# Reading an antibody interface with an S4 domain

The target is the S4 RNA-binding domain of tyrosine--tRNA ligase from Staphylococcus aureus.

Target sequence: TNIVEVLIETGISPSKRQAREDVNNGAIYINGERQQDVNYALAPEDKIDGEFTIIRRGKKKYFMVNYQ

Starting antibody Fv, numbered sequentially along each chain: VH: EVQLVESGGGLVQPGGSLRLSCAASGFTFSLYSMNWVRQAPGKGLEWVGEINSKRRGGTTHYAESVKGRFTISRDDSKNSLYLQMNSLKTEDTAVYYCARLGSLLPPSFHEKLNEAPWGQGTTVTVSS VL: DIVMTQTPLSLSVTPGQPASISCKSSQSLLDPYGITFLNWVLQKPGQSPQRLIYEASYRSSGVPDRFSGSGSGTDFTLKISRVEAEDVGVYYCMQSYDLITFGQGTKLEIK

In silico complex, binder last:
Amino acid sequence: TNIVEVLIETGISPSKRQAREDVNNGAIYINGERQQDVNYALAPEDKIDGEFTIIRRGKKKYFMVNYQ
Amino acid sequence: EVQLVESGGGLVQPGGSLRLSCAASGFTFSLYSMNWVRQAPGKGLEWVGEINSKRRGGTTHYAESVKGRFTISRDDSKNSLYLQMNSLKTEDTAVYYCARLGSLLPPSFHEKLNEAPWGQGTTVTVSS
Amino acid sequence: DIVMTQTPLSLSVTPGQPASISCKSSQSLLDPYGITFLNWVLQKPGQSPQRLIYEASYRSSGVPDRFSGSGSGTDFTLKISRVEAEDVGVYYCMQSYDLITFGQGTKLEIK
């Protein structure tokens, strides 16, 4: 799943334009590591303990993606 | 338990080469950027360089003092970080640490995701 | 390169008394999204460094609440409200805004 679509679905970014901008500007962190590739796709390796991925935008916005 | 263990230090002459290793355990090594930091005897900490995760392009950056002489690499299948040091100078004498620096996670979130581990260090002595 | 300047470089404190360490960066460590890329690291005698504070003011897990960090922009402070014997060591500020740079270190000793 593409990072831009994940940012929209989670509500971290309000639009695709803003999501791409946030990624390009270095505001987006996946499991604490900055991601700046707008074409990045979340992969099985992004699952902590096979259970979740944490996405952060700037100081205040976090979302835990839980997998079943 | 999250651990980083350095090895490969030793005594080497100026102009020589040495390869340091750092074995990681207790976390998903492939997800994280890794760093080398050194400390000369009686001196402070000096950043040596970093290597980003493969999913972030595996790019490297170096302090100006080591650029062109040191190469950082990683082998995610072995959970290992490496530092190849060439053209060594006496001023490279230091304890070398591997470390996970710069991770940004929510403050009260999962404890093991919010760790910033350092290894015990390995000593490199460059002397005639 | 971002230069990190610490003061004082050495500090001798009576147990139970407060201590304060200053760190100044050559440029702002605050990004447009509100994150401050300033960390405090402690190296106790004979030990590897360990992170105490990240994002200027958040304590790492297991760090006692007598340690507090403050500041933003270019001026940062680490405070220890009541120094204990176990707090001896060298304290470094470290920026991670653009690559990594450490301050010179502040050696804390017990009087």
């Amino acid at each position: 799943t593409n990072i831009v679509e994940v940012l929209i679905e989670t509500g971290i970014s309000p639009s695709k334009r803003q999501a791409r901008e946030d990624v390009n500007n270095g505001a987006i962190y996946i499991n604490g590591e900055r991601q700046q590739d707008v074409n990045y796709a979340l992969a099985p390796e992004d699952k902590i303990d096979g259970e979740f991925t944490i996405i952060r935008r700037g100081k205040k916005k976090y979302f835990m993606v839980n997998y079943q | 338990e999250v651990q980083l263990v350095e090895s490969g230090g030793g005594l080497v002459q100026p102009g020589g080469s040495l390869r340091l290793s750092c074995a990681a355990s207790g976390f998903t090594f492939s997800l994280y950027s890794m760093n080398w930091v050194r400390q000369a005897p009686g001196k402070g900490l000096e950043w040596v360089g970093e290597i980003n995760s493969k999913r972030r392009g595996g790019t490297t950056h170096y302090a100006e003092s080591v650029k062109g002489r040191f190469t950082i690499s990683r082998d995610d299948s072995k959970n290992s970080l490496y530092l190849q040091m060439n053209s060594l100078k006496t001023e490279d004498t230091a304890v070398y640490y591997c470390a996970r620096l710069g991770s940004l996670l929510p403050p009260s979130f999962h404890e093991k995701l919010n760790e910033a581990p350092w290894g015990q260090g390995t000593t490199v002595t460059v002397s005639s | 390169d971002i230069v990190m300047t610490q003061t004082p470089l050495s500090l001798s404190v009576t147990p139970g008394q407060p201590a304060s360490i200053s760190c100044k960066s050559s440029q702002s460590l605050l990004d447009p999204y509100g994150i401050t890329f300033l960390n405090w690291v402690l190296q106790k005698p004979g030990q590897s460094p360990q992170r105490l504070i990240y994002e200027a003011s958040y304590r790492s897990s297991g760090v006692p609440d007598r340690f507090s960090g403050s500041g933003s922009g270019t001026d940062f402070t680490l405070k220890i409200s009541r120094v204990e014997a176990e707090d001896v060591g060298v304290y470094y500020c470290m920026q991670s805004y653009d690559l990594i740079t450490f301050g010179q270190g502040t050696k804390l000793e017990i009087k």

All structures and binding outcomes here are computed predictions, not measurements.

## VH loops near the target's G32 and Y40

The first variant changes VH S to G at position 103, L to G at position 104 and L to F at position 105. S103 grazes target G32, L104 packs against target Y29 and pairs backbones with G32, and L105 covers target N31, G32 and I54. The predicted interface is less stable, so the starting sequence remains the working design. VH F105 adds contact with target I48, but G104 loses target Y29. Lost packing and a more flexible loop may outweigh any gain.

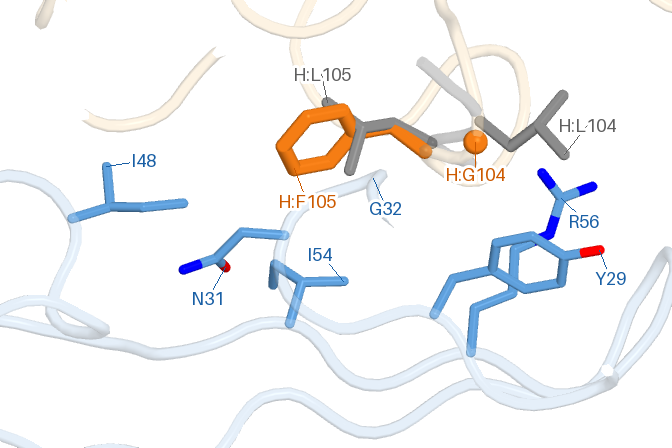
VH L to F at position 105 and L to G at position 104, with old side chains gray, new ones orange and target residues, including Y29, G32 and I48, blue. Only one of the repeated predictions is pictured each time, with dashes for its possible hydrogen bonds; only those that persist from model to model count as bonds in the text.

Next comes VH R to A at position 55. The arginine hydrogen-bonds to target Y40, lies against Y40 and E45, and forms a salt bridge with D46. With alanine installed, the antibody is expected to be an inferior binder. Alanine still touches target Y40, and its backbone bonds to Q35, but this apparently does not replace the arginine's polar contacts in this setting.

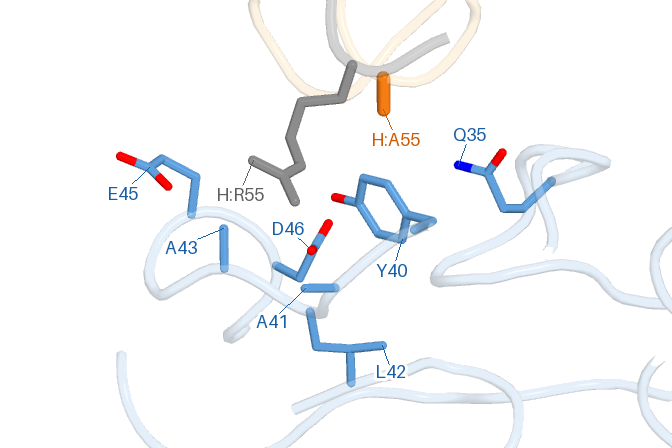
VH R to A at position 55, beside target Q35, Y40, E45 and D46.

Another variant combines VH N to L at position 52, L to F at position 105 and H to R at position 110. N52 has no lasting target contact, L105 covers target N31, G32 and I54, and H110 rests on target F52. The variant is predicted to bind more strongly and becomes the working design. VH L52 makes no steady contact, R110 keeps target F52, and F105 adds packing on target I48 and a backbone hydrogen bond to target R56. Fuller coverage of the hydrophobic patch may help, though no substitution is isolated.

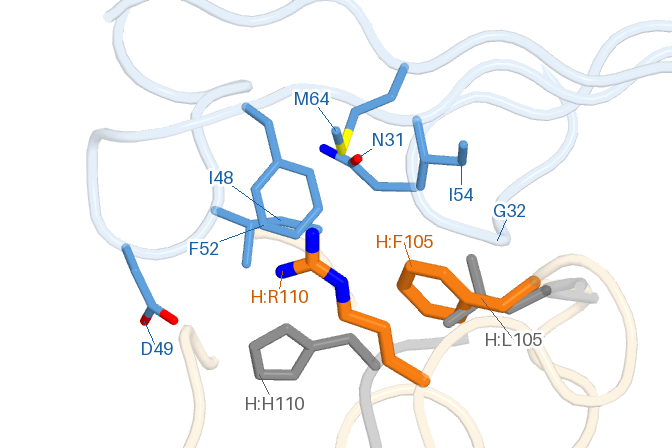
VH L to F at position 105 and H to R at position 110, with target I48, F52 and I54.

## CDR-L1 and CDR-H3 around the target's Y29

VL I to M at position 35 replaces a residue lying against target Y29, R56, G58 and K59. The modelled interface is about as stable as before, and the working design keeps isoleucine. Methionine touches the same residues, suggesting that either nonpolar side chain can cover this surface.

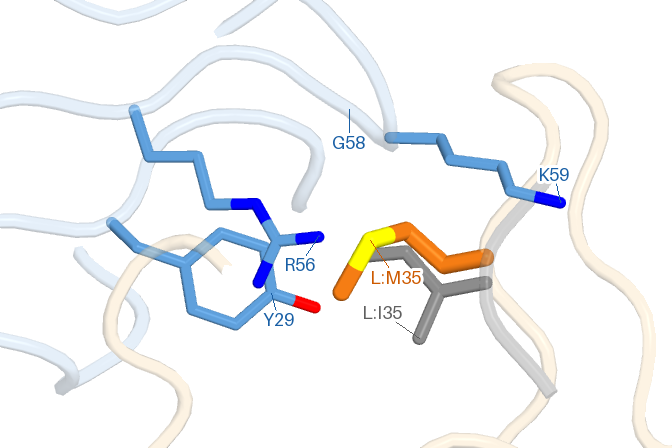
VL I to M at position 35, with target Y29, R56, G58 and K59.

VL Y to Q at position 33 removes a tyrosine that hydrogen-bonds to target N25, packs against N25 and A27, and pairs backbones with K59. With glutamine installed, the antibody is predicted to be a far inferior binder. The complex cannot be modelled reliably, so new contacts are unknown. Glutamine can form hydrogen bonds too, which suggests that the ring's shape and packing matter.

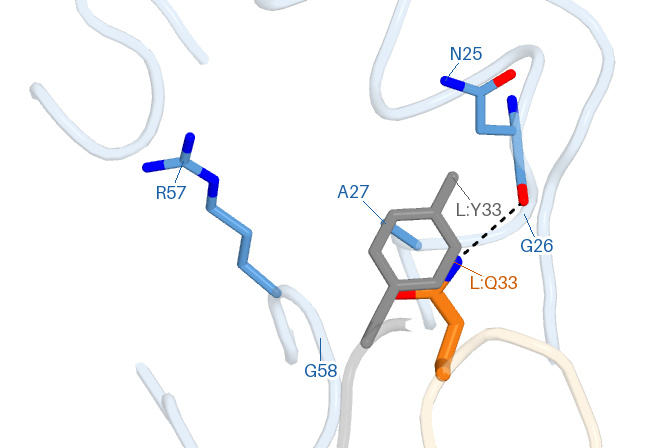
VL Y to Q at position 33, near target N25, A27 and R57.

VH F to N at position 105 replaces the ring covering target N31, G32, I48 and I54. This variant is predicted to bind less strongly than the working design. Asparagine hydrogen-bonds to the backbone of target G32 but gives up the packing. A small polar amide is probably a poor partner for the target's isoleucines.

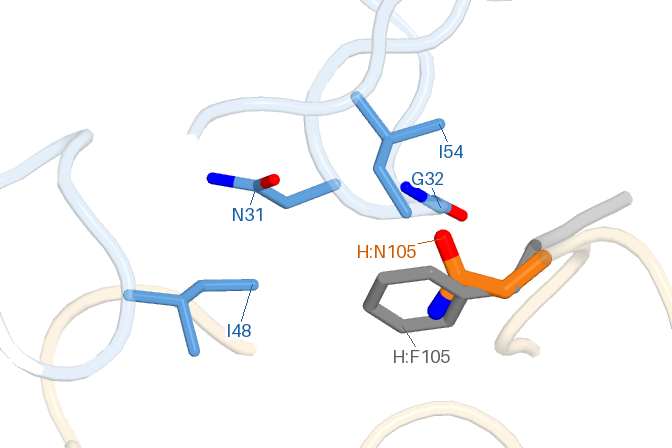
VH F to N at position 105, with target N31, G32, I48 and I54.

VL F to W at position 37 enlarges a residue that only brushes target Y29 and R34. The computed interface is much less stable. Tryptophan packs against target Y29, while VH L104 loses its backbone hydrogen bond to target R56. The larger ring may disturb CDR-H3, although the contacts do not explain so large a drop.

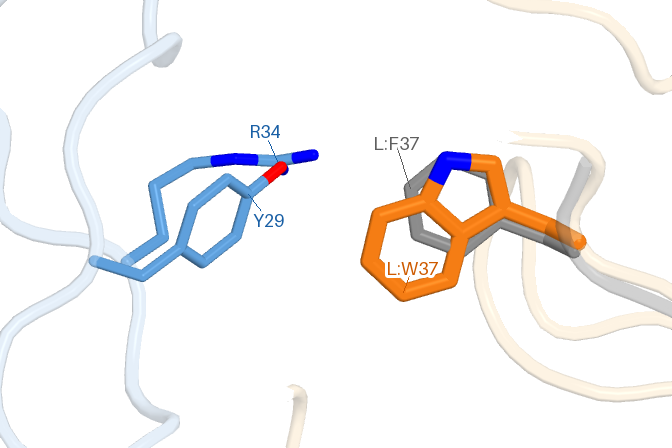
VL F to W at position 37, beside target Y29 and R34.

## CDR-H3 and its surroundings

VH E to K at position 111 reverses the charge of a residue with no persistent target contact. With lysine installed, the antibody is expected to be a superior binder, and the substitution is carried forward. Lysine makes no steady contact either. Elsewhere, VL D31 gains a hydrogen bond to target Y29, and VL Y33 exchanges target N25 and K59 for Q18. An indirect effect of charge or loop shape is possible, but the contacts give no clear explanation.

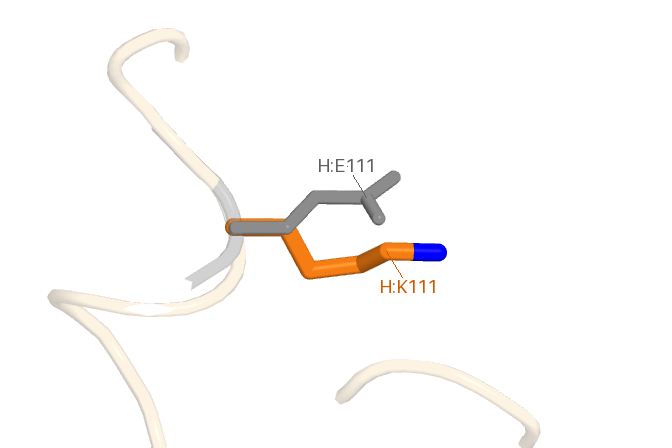
VH E to K at position 111, with no target residue close enough to draw.

The next variant changes VH F to Y at position 105 and P to I at position 106, plus VL G to Q at position 34 and E to W at position 55. VH F105 covers target N31, G32, I48 and I54, and VH P106 meets target I54, R56 and Y62. VL G34 grazes target K59, and VL E55 forms a salt bridge with target R56. Predicted binding is far weaker than for the working design, and no dependable pose emerges. Removing the charge partner, losing proline's rigidity and adding bulk could each contribute.

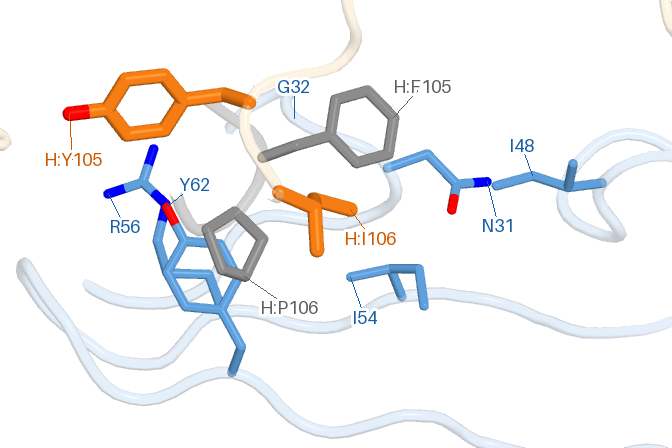
VH F to Y at position 105 and P to I at position 106, near target I48, I54, R56 and Y62.

## CDR-H1 and CDR-H2 at the acidic patch

In VH, S to R at position 30 comes with Y to F at position 32 and R to S at position 55. S30 has no steady contact, Y32 skims target E33, and R55 bonds to target Q35, Y40, A41 and D46. The predicted interface is much less stable. VH R30 reaches target E45, F32 remains peripheral, and S55 keeps only the backbone bond to target Q35 and packing on Y40. The new arginine may fit poorly or fail to compensate for the old one.

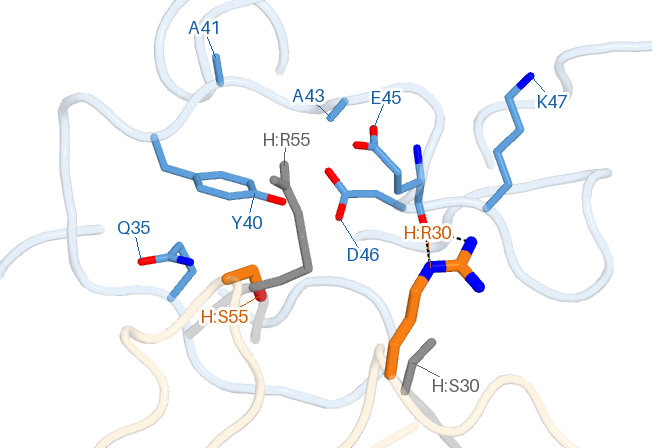
VH R to S at position 55 and S to R at position 30, with target Q35, Y40, E45 and D46.

A related variant repeats VH Y to F at position 32 and R to S at position 55, now with L to M at position 31 and S to A at position 53. Y32 and R55 start with the contacts just described, L31 rests on target D46 and I48, and S53 grazes target E33. With these installed, the antibody is predicted to be a superior binder, and all four enter the working design.

VH M31 now packs against target N31 and I48, A53 meets target E33, and VH K54 gains a salt bridge with target E45. VH F32 and S55 make the same contacts as in the preceding variant, so the opposite outcomes probably arise from the substitutions accompanying them.

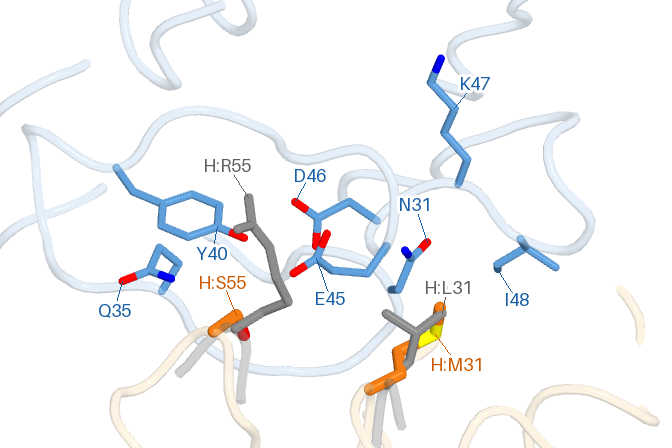
VH R to S at position 55 and L to M at position 31, with target N31, Q35, Y40 and I48.

Next are VH A to E at position 53, R to W at position 56, S to V at position 108 and R to Y at position 110. A53 touches target E33, while VH R56 forms a salt bridge with that glutamate and bonds to the backbone of target R34. S108 brushes target Y62, and R110 lies on target F52. The variant is predicted to bind far less strongly, with no trustworthy placement on the target. Adding an acid beside target E33 while removing its positive partner is a plausible cause.

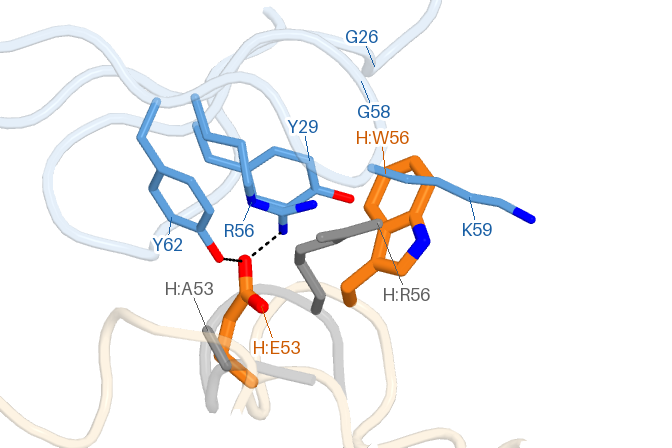
VH R to W at position 56 and A to E at position 53, with the old binder laid onto the new pose near target Y29, R56, K59 and Y62.

## Packing across the target's strands and loops

This variant changes VH M to G at position 31 and L to N at position 104, plus VL I to V at position 35. M31 covers target N31 and I48, L104 packs against target Y29, and I35 spans target Y29, R56, G58 and K59. The modelled interface is much less stable. Glycine loses methionine's packing, and valine retains only target G58 and K59. Asparagine still meets target Y29, but with a polar group. The combined loss of nonpolar surface is a likely reason.

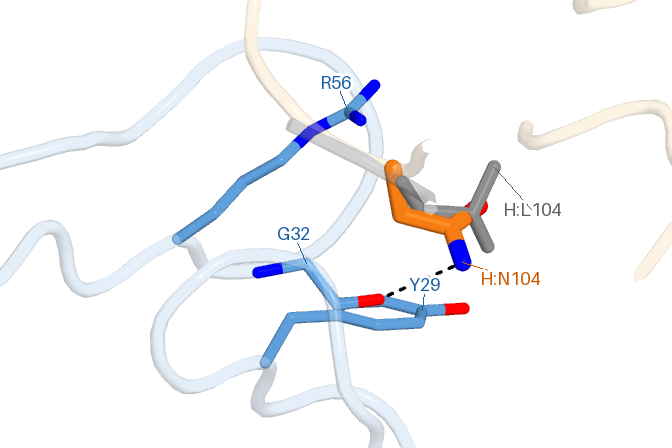
VH L to N at position 104, with target Y29, G32 and R56.

VH M to G at position 31 is then combined with S to R at position 55, L to G at position 104 and F to L at position 109. Beforehand, M31 touches target N31 and I48, S55 meets target Q35 and Y40, L104 covers target Y29, and F109 covers target F52, I54 and M64. With these installed, the antibody is expected to be a far inferior binder. VH R55 forms salt bridges with target E33 and D46, but VH R56 loses its own to E33. The glycines shed packing, and L109 loses target F52 and M64. The new charge pairs apparently cannot offset these losses.

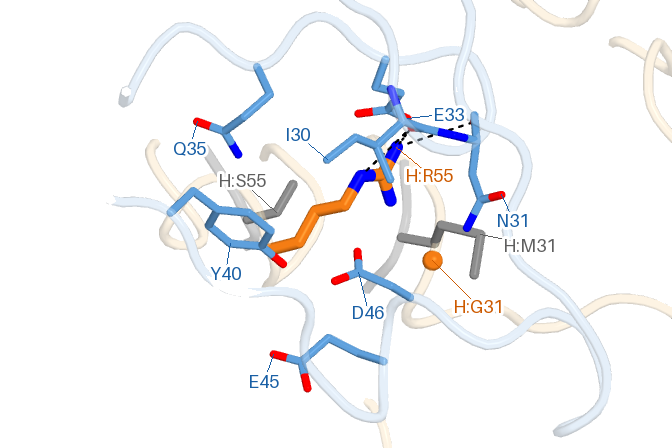
VH S to R at position 55 and M to G at position 31, with target N31, E33, Y40 and D46.

VH S to W at position 55 replaces a small residue that touches target Y40 and bonds through its backbone to Q35. The variant is predicted to bind far less strongly than the working design. Tryptophan keeps those contacts and adds packing on target E33 and Q35. However, VH M31 loses target N31, VH A53 loses target E33, and VH K54 loses its salt bridge, suggesting that the ring displaces its neighbours.

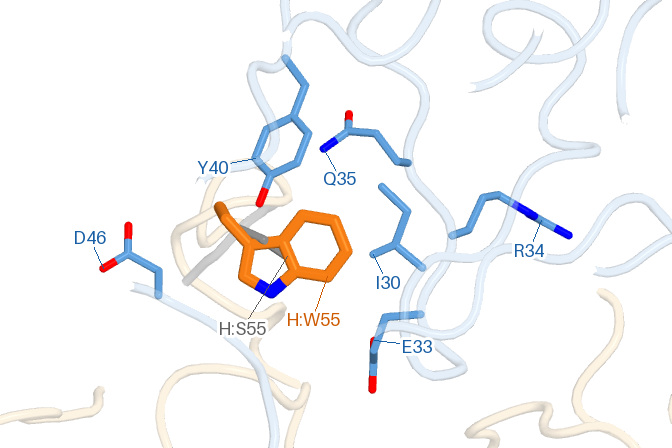
VH S to W at position 55, among target E33, Q35 and Y40.

Another variant changes VH A to W at position 53, P to I at position 106 and P to Y at position 107, plus VL Y to K at position 58. A53 rests on target E33, and P106 on target I54, R56 and Y62. P107 and Y58 only skim target R56 and K59, respectively. The computed interface is much less stable, and its geometry is uncertain. Crowding at VH position 53 or a reshaped CDR-H3 could be responsible.

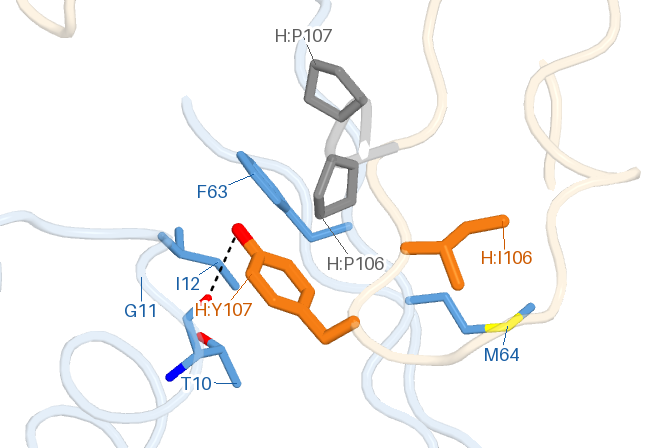
VH P to Y at position 107 and P to I at position 106, with the old binder laid onto the new pose near target T10, I12, F63 and M64.

## The whole interface

The best design carries VH M31, F32, L52, A53, S55, F105, R110 and K111, with VL unchanged. Its interface is modelled with confidence, and it is predicted to bind far better than the start.

Its sequence: VH: EVQLVESGGGLVQPGGSLRLSCAASGFTFSMFSMNWVRQAPGKGLEWVGEILAKSRGGTTHYAESVKGRFTISRDDSKNSLYLQMNSLKTEDTAVYYCARLGSLFPPSFRKKLNEAPWGQGTTVTVSS VL: DIVMTQTPLSLSVTPGQPASISCKSSQSLLDPYGITFLNWVLQKPGQSPQRLIYEASYRSSGVPDRFSGSGSGTDFTLKISRVEAEDVGVYYCMQSYDLITFGQGTKLEIK

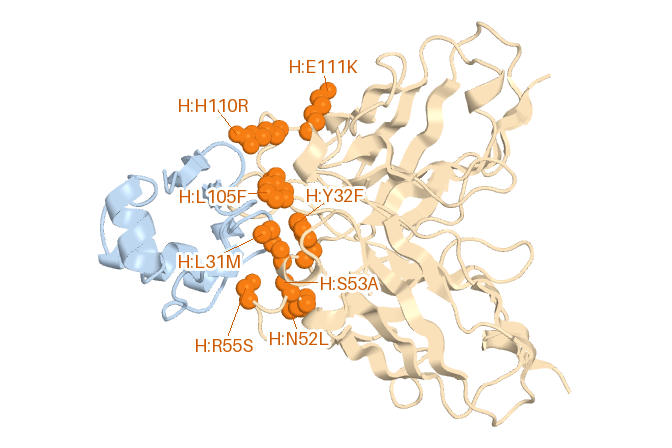
The whole final complex, with the target pale blue, the binder pale orange and side chains that differ from the start as orange spheres.

The predictions favor hydrophobic coverage of target I48, F52, I54, Y62 and M64, supplied by VH F105, P106, F109 and L113, with M31 alongside. The clearest evidence is at VH position 105, where phenylalanine outperforms asparagine. Around target Y29, they favor nonpolar side chains: leucine at VH position 104, and isoleucine or methionine at VL position 35. Tyrosine is strongly preferred to glutamine at VL position 33, facing target N25 and A27.

Complementary charges accompany this packing: VH R56 pairs with target E33, VH K54 with target E45, and VL E55 with target R56, though none of these binder residues is changed alone. VH S33 also hydrogen-bonds to target E33. Small residues at VH positions 53 and 55 are favored in combination with M31 and F32, and lysine is preferred to glutamate at VH position 111 despite making no steady contact.

The predictions argue against tryptophan at VH position 55 or VL position 37, and against combinations that strip packing side chains down to glycine, replace the CDR-H3 prolines or remove the charge partners of target E33 and R56.